Scientist: The only tyrosine at this site sits on a helix, among alanines and a leucine, with loops nearby. The target is a GTP cyclohydrolase 1 type 2 homolog from the Terrabacteria group, and the binder is a 78-residue minibinder.

Target sequence: MTTGNQLIARFEKFANPQLAEKWDHVGLQIGNPDLPITRLITTLDVRPEVVDEAIEQNVDFIFAHHPIMFHPAKDLDTRDPQNAMYAKLLANNITVYAAHTNLDTANGGMNDWLADQLHLTNTVPLVPAGNDPISGEPVGMGRVGELAEPLTLQKFAKYCMDVFGIRGLRLIVNPLDQEREIKRVAVLGGAGQDFYQQALEAGADAYVTGDVSYHFAHDMIANHLVVIDPGHHIEVVAAHQLANLITQWKNENNWQFEVLESRVNTEPFTFITK

Starting binder: MTFLERKRRELERRLEDFPPPDARFFRRVFRLFLRNYDRLRRRGFSRRERERKFESGFRQLREWMEGQLRILRAQARQ

Co-folded model of the target and the binder:
Amino acid sequence: MTTGNQLIARFEKFANPQLAEKWDHVGLQIGNPDLPITRLITTLDVRPEVVDEAIEQNVDFIFAHHPIMFHPAKDLDTRDPQNAMYAKLLANNITVYAAHTNLDTANGGMNDWLADQLHLTNTVPLVPAGNDPISGEPVGMGRVGELAEPLTLQKFAKYCMDVFGIRGLRLIVNPLDQEREIKRVAVLGGAGQDFYQQALEAGADAYVTGDVSYHFAHDMIANHLVVIDPGHHIEVVAAHQLANLITQWKNENNWQFEVLESRVNTEPFTFITK
Amino acid sequence: MTFLERKRRELERRLEDFPPPDARFFRRVFRLFLRNYDRLRRRGFSRRERERKFESGFRQLREWMEGQLRILRAQARQ
């Protein structure tokens, strides 16, 4: 029987916890990684519906991108509605592991998956973060690369919607830049507004990132940076890609657990059009 | 005294120092533990395996309860 710790050890060679941001709480969230895995599920977010799915499917390990706990268990308030979810996980012996900013930084991780969806070539990290402690290769958040052929801004925006499977996005563009051709693209999954100057310095024709706030959008416009905000939830590609990686590793190691991908849509926003 | 009876007794002893809402919440959590223990039995897990799994989760529940009690006592001393 394969334990959670065996999977975690293999994953951490791929995306070492040392790559995570100092503020981040990656790794084991809850549960006992010494227990065997019989069924594992991958997800972007650990929401109540995902926990119920896991229980219904006899899952004993949730592999997530987003952490579920802000504070250690000792600081949890029993009156918090999320405590019902925590109680279900404990009571059903479901281990939760999160690969968050270490996955965002790792080579072959989140930002490479997003860059691959956009079909960017010759990619490099947008925000360098030193070298991988095992491979010695440069690592960092985000990617900067090039499309095979230039696209008009309108075509690029539609391309992003098709690539990410979304029905809408926010376009942040100075009126003077409406005719810009897009070839060099920076992408940073999740909330990357703080790194827009790195996209400018890299010479990106467009910057793709989520959760852009009102005042950051004004600054981006004033600096003539074209920004596509497709939402944070484009990171859902991780649920599929983590399932693929874990399936690959289980086959290489003759591990016998089943790998499921969560079928719950955790996108919190509903897109409404007139 | 059975394994589950010992665990229930430990839970109730620890709950003596909690306000009623907190005590009710942790009793509800304990019922989830009992439900899963019975589910594992129906799935064919041995008694040893079920007790091991229960104890693993219950240890974390104890830590949660201890942390909550420290918070409550710190607030009362202000």

How do they meet?

Colleague: The binder's second and third helices cover that target helix, with Trp64 against the target's Tyr86, and reach the surrounding loops. Every structure and binding effect here is inferred by computation, and none is measured.

Scientist: Take the binder variant Asp22Gln+Phe26Gln+Asn36Thr+Ser56Gly. Asp22 hydrogen-bonds to the target's Thr78, which Phe26 also touches. Asn36 bonds to the target's Ala91 backbone, and Ser56 to its Asn32.

Colleague: It ranks far worse than the start and has no reliable pose. Four contacting residues change together, so no single one can be blamed.

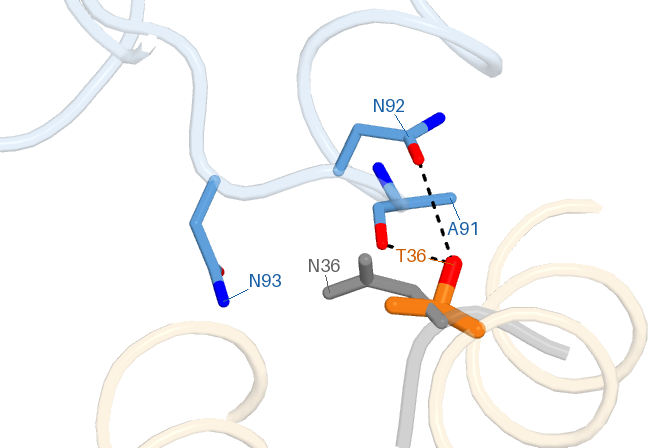
Asn36Thr beside target Ala91, Asn92 and Asn93, with the old side chain gray, the new one orange and target residues blue. Dashes in these pictures mark polar contacts in a single prediction; the text counts only contacts that most of the models share.

Scientist: What about Phe26Tyr alone, changing the ring that rests on the target's Thr78?

Colleague: That is predicted to be very harmful, leaving the binder's placement uncertain. The added hydroxyl may land where it has neither room nor a partner.

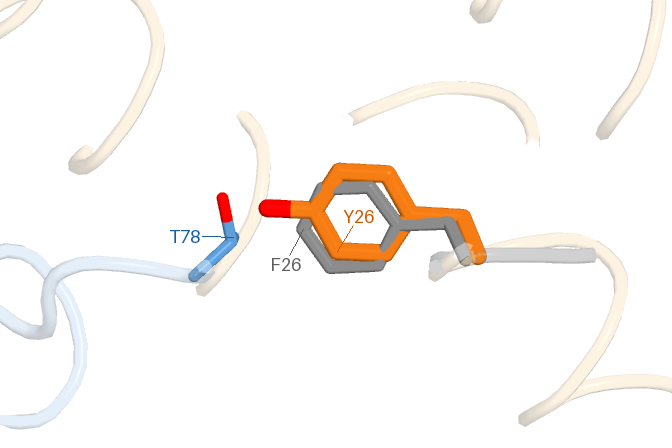
Phe26Tyr near target Thr78, overlaid on the earlier design's pose.

Scientist: And Asn36Tyr? Besides its hydrogen bond, Asn36 lies against the target's Ala91 and Asn92.

Colleague: It is computed to be strongly unfavorable, with no dependable pose. A long ring probably cannot reproduce the short amide's bond to the target backbone.

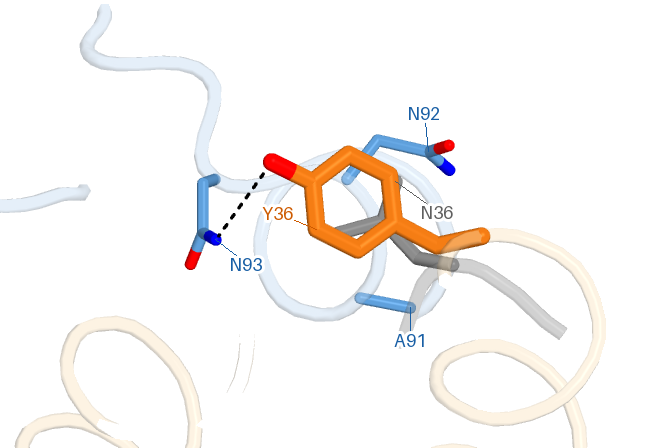
Asn36Tyr beside target Ala91, Asn92 and Asn93.

Scientist: Arg52Phe+Gln75Arg changes the third helix. Arg52 only grazes the target's Asp34 and Leu35, and Gln75 has no lasting contact.

Colleague: This ranks better and becomes the best design so far. Phe52 settles against the target's Leu35, Arg75 hydrogen-bonds to its Lys74 backbone, and binder Asp22 now touches its Leu76. A ring plausibly suits the leucine, and arginine has the reach for that loop, but either mutation could account for the gain.

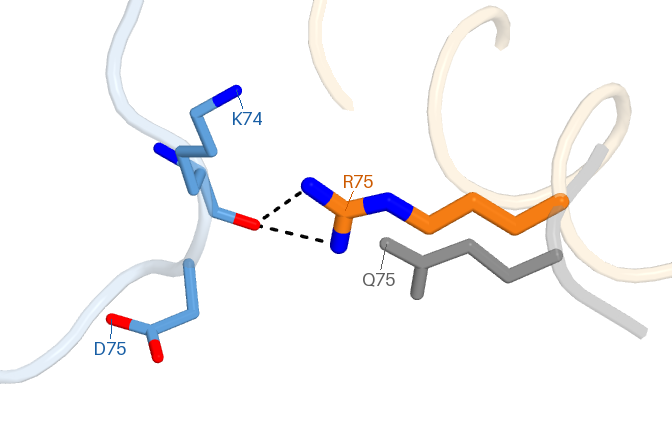
Gln75Arg beside target Lys74 and Asp75.

Scientist: On that design, what does Phe25Leu do? Phe25 contacts the target's Leu76, Thr78 and Asn83.

Colleague: It is predicted to diminish binding sharply, and no convincing pose emerges. Leucine is hydrophobic too, but presumably lacks the breadth to span those residues.

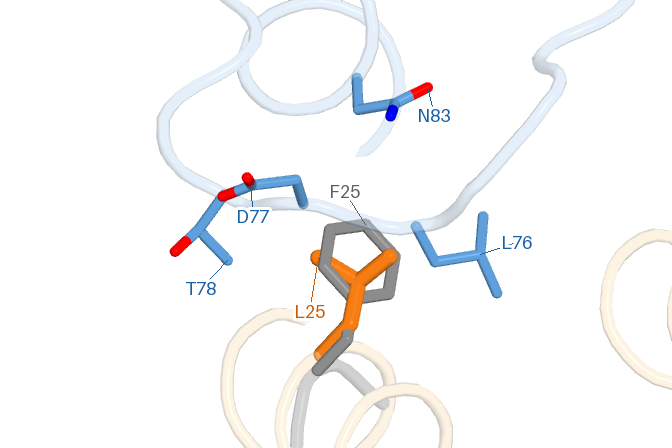
Phe25Leu near target Leu76, Asp77, Thr78 and Asn83, overlaid on the earlier pose.

Scientist: Phe25Ile+Trp64Val replaces the same ring along with Trp64, which covers the target's Leu76, Tyr86, Ala87 and Leu90.

Colleague: The pair ranks far worse, with no settled placement. Shrinking both aromatics likely hollows out the center of the interface, though Trp64's share cannot be separated.

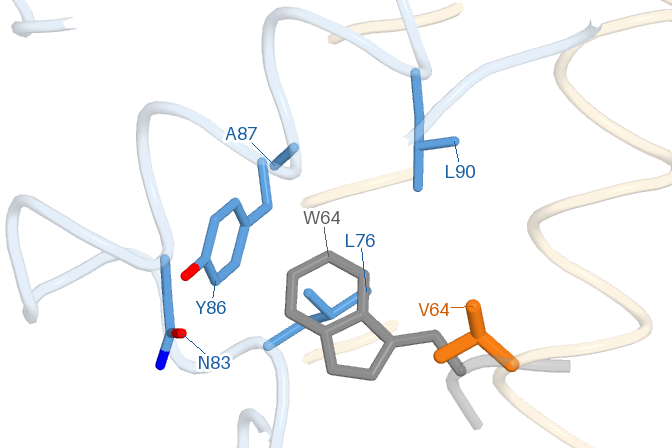
Trp64Val among target Leu76, Asn83, Tyr86, Ala87 and Leu90.

Scientist: How does Lys53Leu fare? Lys53 leans on the target's Asn93 and hydrogen-bonds to it through the binder's backbone.

Colleague: It is predicted to boost binding, and it is carried forward. Leu53 keeps both interactions and also reaches the target's Leu35. Together with Phe52, it seems to give that leucine a fuller hydrophobic cover.

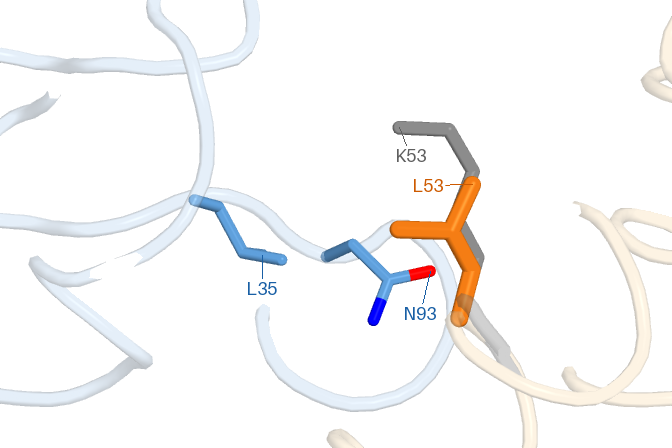
Lys53Leu beside target Leu35 and Asn93.

Scientist: Gly67Ser alters a residue with no consistent target contact. What happens?

Colleague: It is predicted to be harmless, ranking about level with the best design so far, and is not kept. The serine finds no steady partner either.

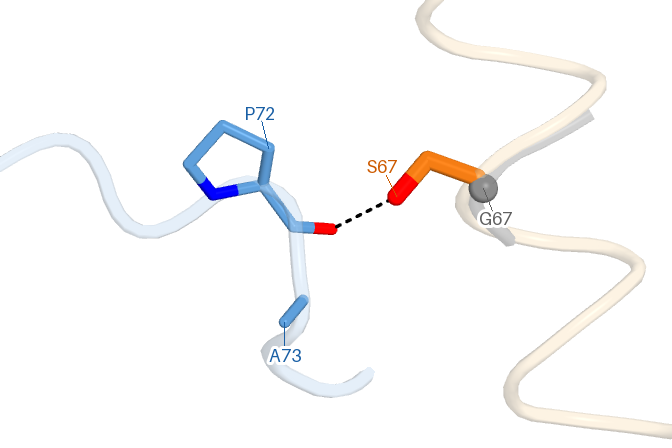
Gly67Ser near target Pro72 and Ala73.

Scientist: Now consider Lys7Ala+Asp22Glu+Ser56Asp+Gly67Ser. Lys7 and Gly67 have no regular contacts, Asp22 touches the target's Leu76, and Ser56 bonds to its Asn32.

Colleague: The set is computed to be favorable and becomes the best design so far. Asp56 keeps the hydrogen bond and packs against the target's Asn32 and Leu35. Ser67 and Trp64 meet the target's Pro72, while binder Gln68 bonds to the backbone of that proline and of target Lys74. Ala7 makes no steady contact, Glu22 only brushes the target, and binder Arg28 loses touch with target Thr78. A closer fit to the loops may explain the gain, but no one mutation earns the credit.

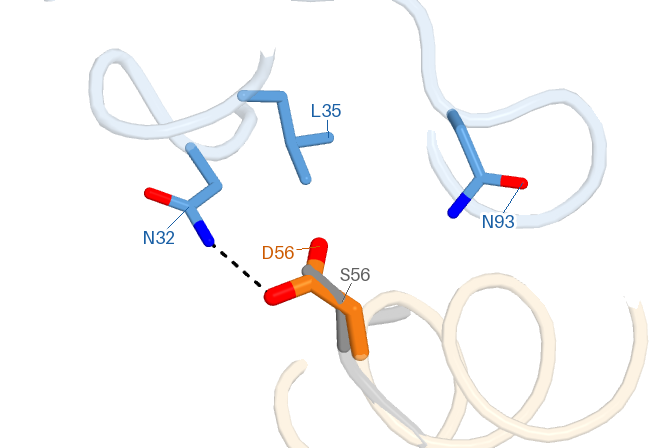
Ser56Asp beside target Asn32, Leu35 and Asn93.

Scientist: From there, what of Val29Gln+Leu53Val+Asp56Glu+Gly57Leu? Val29 sits on the target's Ala87, Leu53 and Asp56 hold the contacts you described, and Gly57 skims the target's Leu90 and Asn93.

Colleague: It ranks much worse and yields no trustworthy pose. A polar group against alanine, or added bulk where glycine sat, could each disturb the fit, as could the other two mutations.

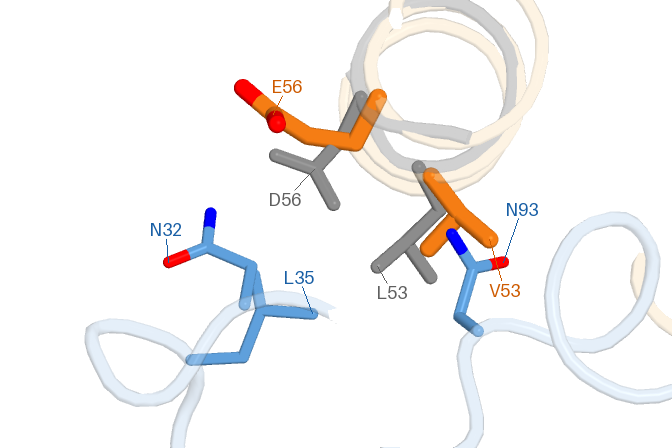
Asp56Glu and Leu53Val near target Asn32, Leu35 and Asn93, overlaid on the earlier pose.

Scientist: Glu22Arg+Phe26Ile+Leu53Gly+Gln60Ser also changes Leu53. Glu22 brushes the target's Leu76 and Thr78, Phe26 now rests on that leucine, and Gln60 touches the target's Leu90 and bonds to its Gly31 backbone.

Colleague: The combination is predicted to be very harmful, with the pose unresolved. Three contacting side chains get smaller, so lost packing and reach are plausible causes.

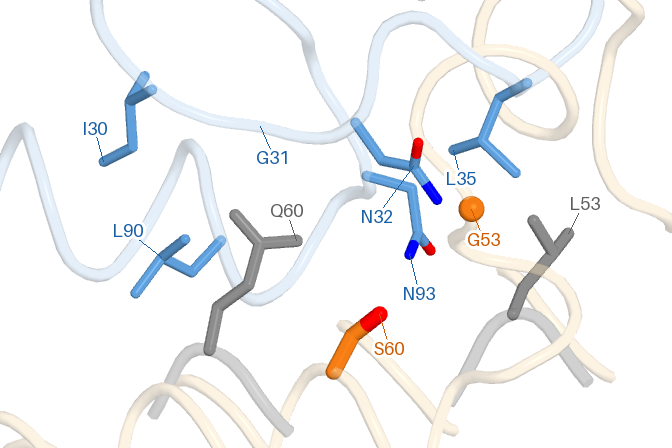
Gln60Ser and Leu53Gly near target Ile30, Gly31, Asn32, Leu35, Leu90 and Asn93, overlaid on the earlier pose.

Scientist: And Val29Ala+Leu32Ile? Both original residues contact the target's Ala87, and Leu32 also meets its Lys88.

Colleague: This is computed to be strongly unfavorable. Ala29 hardly reaches the target's Ala87, and Ile32 shifts to its Ala91. Binder Gln60 loses its bond to target Gly31, and Trp64 loses target Phe70 and Pro72. Alanine offers little surface, so the binder may need well-fitted side chains opposite it to stay seated.

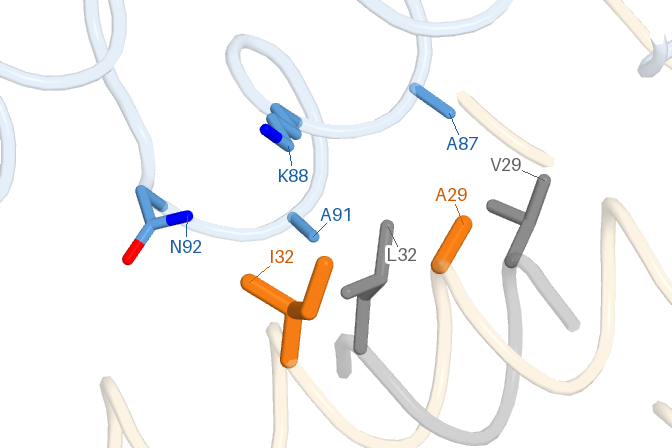
Leu32Ile and Val29Ala beside target Ala87, Lys88, Ala91 and Asn92.

Scientist: Leu53Ile swaps in an isomer against the target's Leu35 and Asn93. How does it compare?

Colleague: It ranks far worse, and its placement is unclear. Shape apparently matters beyond hydrophobicity: isoleucine branches next to the backbone, which could spoil the packing or the nearby hydrogen bond.

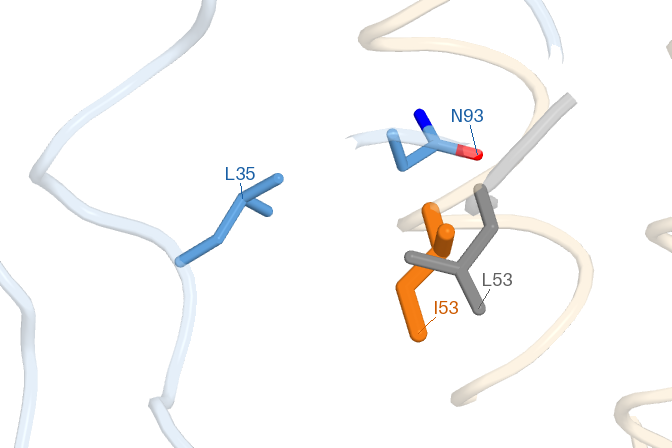
Leu53Ile beside target Leu35 and Asn93.

Scientist: What about Leu32Ala+Phe52Asn+Leu53Trp+Arg75Glu? Leu32 meets the target's Ala87 and Lys88, Phe52 and Leu53 cover its Leu35, and Arg75 now forms a salt bridge with its Asp75.

Colleague: They are predicted to diminish binding greatly, with no credible pose. Glutamate would face a like charge, and the hydrophobic contacts are reshaped at both sites. Any of these could contribute.

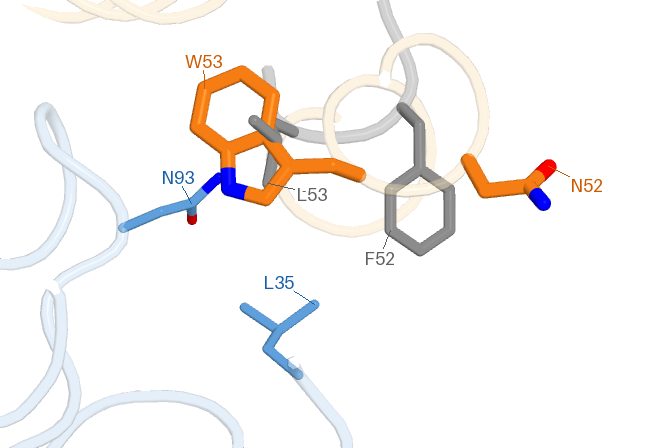
Leu53Trp and Phe52Asn beside target Leu35 and Asn93.

Scientist: Asn36Leu puts a similarly sized side chain in place of the amide that bonds to the target's Ala91 backbone. What is the prediction?

Colleague: It is predicted to be very harmful, without a well-defined pose. Leucine cannot donate that bond. Alongside the tyrosine result, this suggests the position needs a compact hydrogen-bond donor.

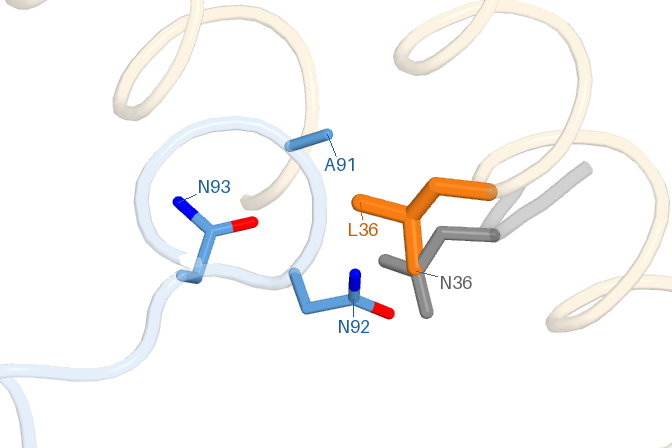
Asn36Leu beside target Ala91, Asn92 and Asn93.

Scientist: Then take Pro21Leu+Phe33Asp+Arg43Ala+Ile71Gln. Pro21 grazes the target's Thr78, Phe33 lies on its Leu90 and Ala91, Arg43 on its Asn58, and Ile71 along its Ala73, Lys74 and Asp75.

Colleague: That variant ranks far worse and cannot be placed reliably. Burying aspartate against a hydrophobic patch would be costly, although it is not tested alone.

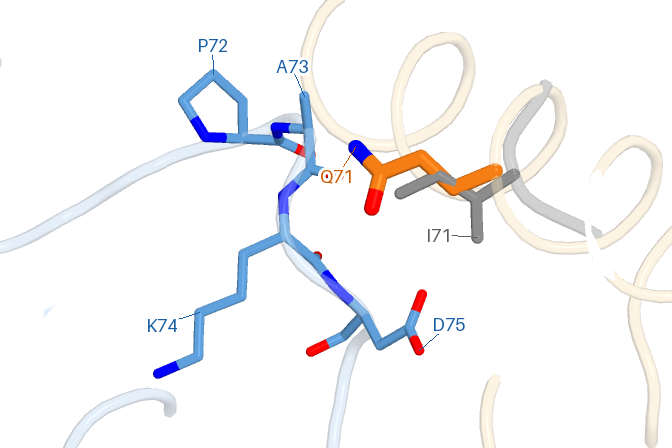
Ile71Gln near target Pro72, Ala73, Lys74 and Asp75, overlaid on the earlier pose.

Scientist: How about Arg39Tyr+Phe52Ile? Arg39 hydrogen-bonds to the target's Asn58 and Asn92, and Phe52 contacts its Leu35.

Colleague: The pair is computed to be strongly unfavorable. Tyr39 bonds to and packs against the target's Asn58 but misses its Asn92, and Ile52 has no stable contact. Binder Asp56 loses target Leu35, and Trp64 loses target Phe70 and Pro72. Giving up the arginine's two-way link, the ring's reach, or both probably loosens the fit.

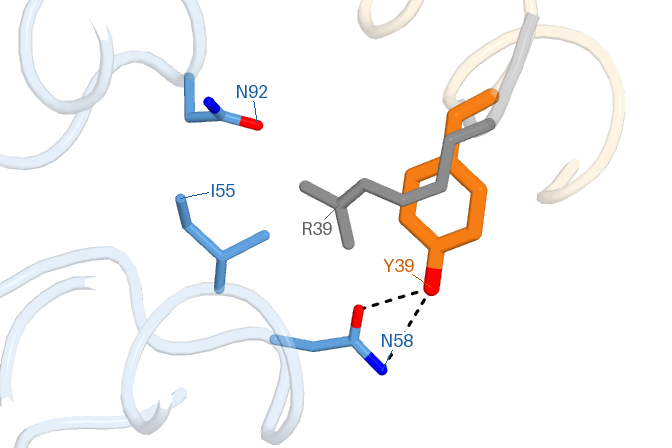
Arg39Tyr beside target Ile55, Asn58 and Asn92.

Scientist: Which design is best overall?

Colleague: The one carrying Lys7Ala+Asp22Glu+Arg52Phe+Lys53Leu+Ser56Asp+Gly67Ser+Gln75Arg. It ranks far better than the start, and its interface is predicted with confidence.

Final binder: MTFLERARRELERRLEDFPPPEARFFRRVFRLFLRNYDRLRRRGFSRREREFLFEDGFRQLREWMESQLRILRARARQ

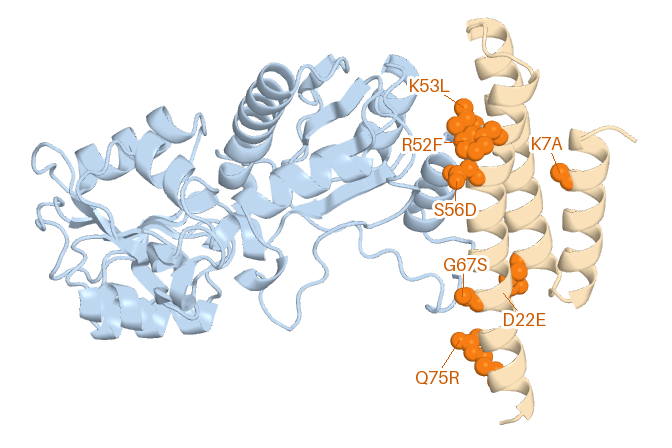
The final complex, with the target pale blue, the binder pale orange and side chains that differ from the start as orange spheres.

Scientist: So what does this target want from a binder?

Colleague: The predictions favor a hydrophobic center with precisely placed polar groups around it. Binder Phe25 and Phe26 cover the target's Leu76. Val29, Leu32, Phe33 and Trp64 cover the target helix from Tyr86 to Ala91, and Phe52 and Leu53 cover the target's Leu35.

Around them, the favored design has Asn36 bonding to the target's Ala91 backbone, Arg39 linking its Asn58 and Asn92, Asp56 meeting its Asn32, and Gln60 reaching its Gly31 backbone. Binder Gln68 and Ile71 follow the target loop from Pro72 to Leu76, with Arg75 opposite the target's Asp75.

The clearest evidence comes from single mutations, which argue against leucine at binder position 25, tyrosine at 26, tyrosine or leucine at 36, and isoleucine at 53. Less directly, the combined variants argue against shrinking the central side chains, making them polar, or putting negative charge near the target's Asp75.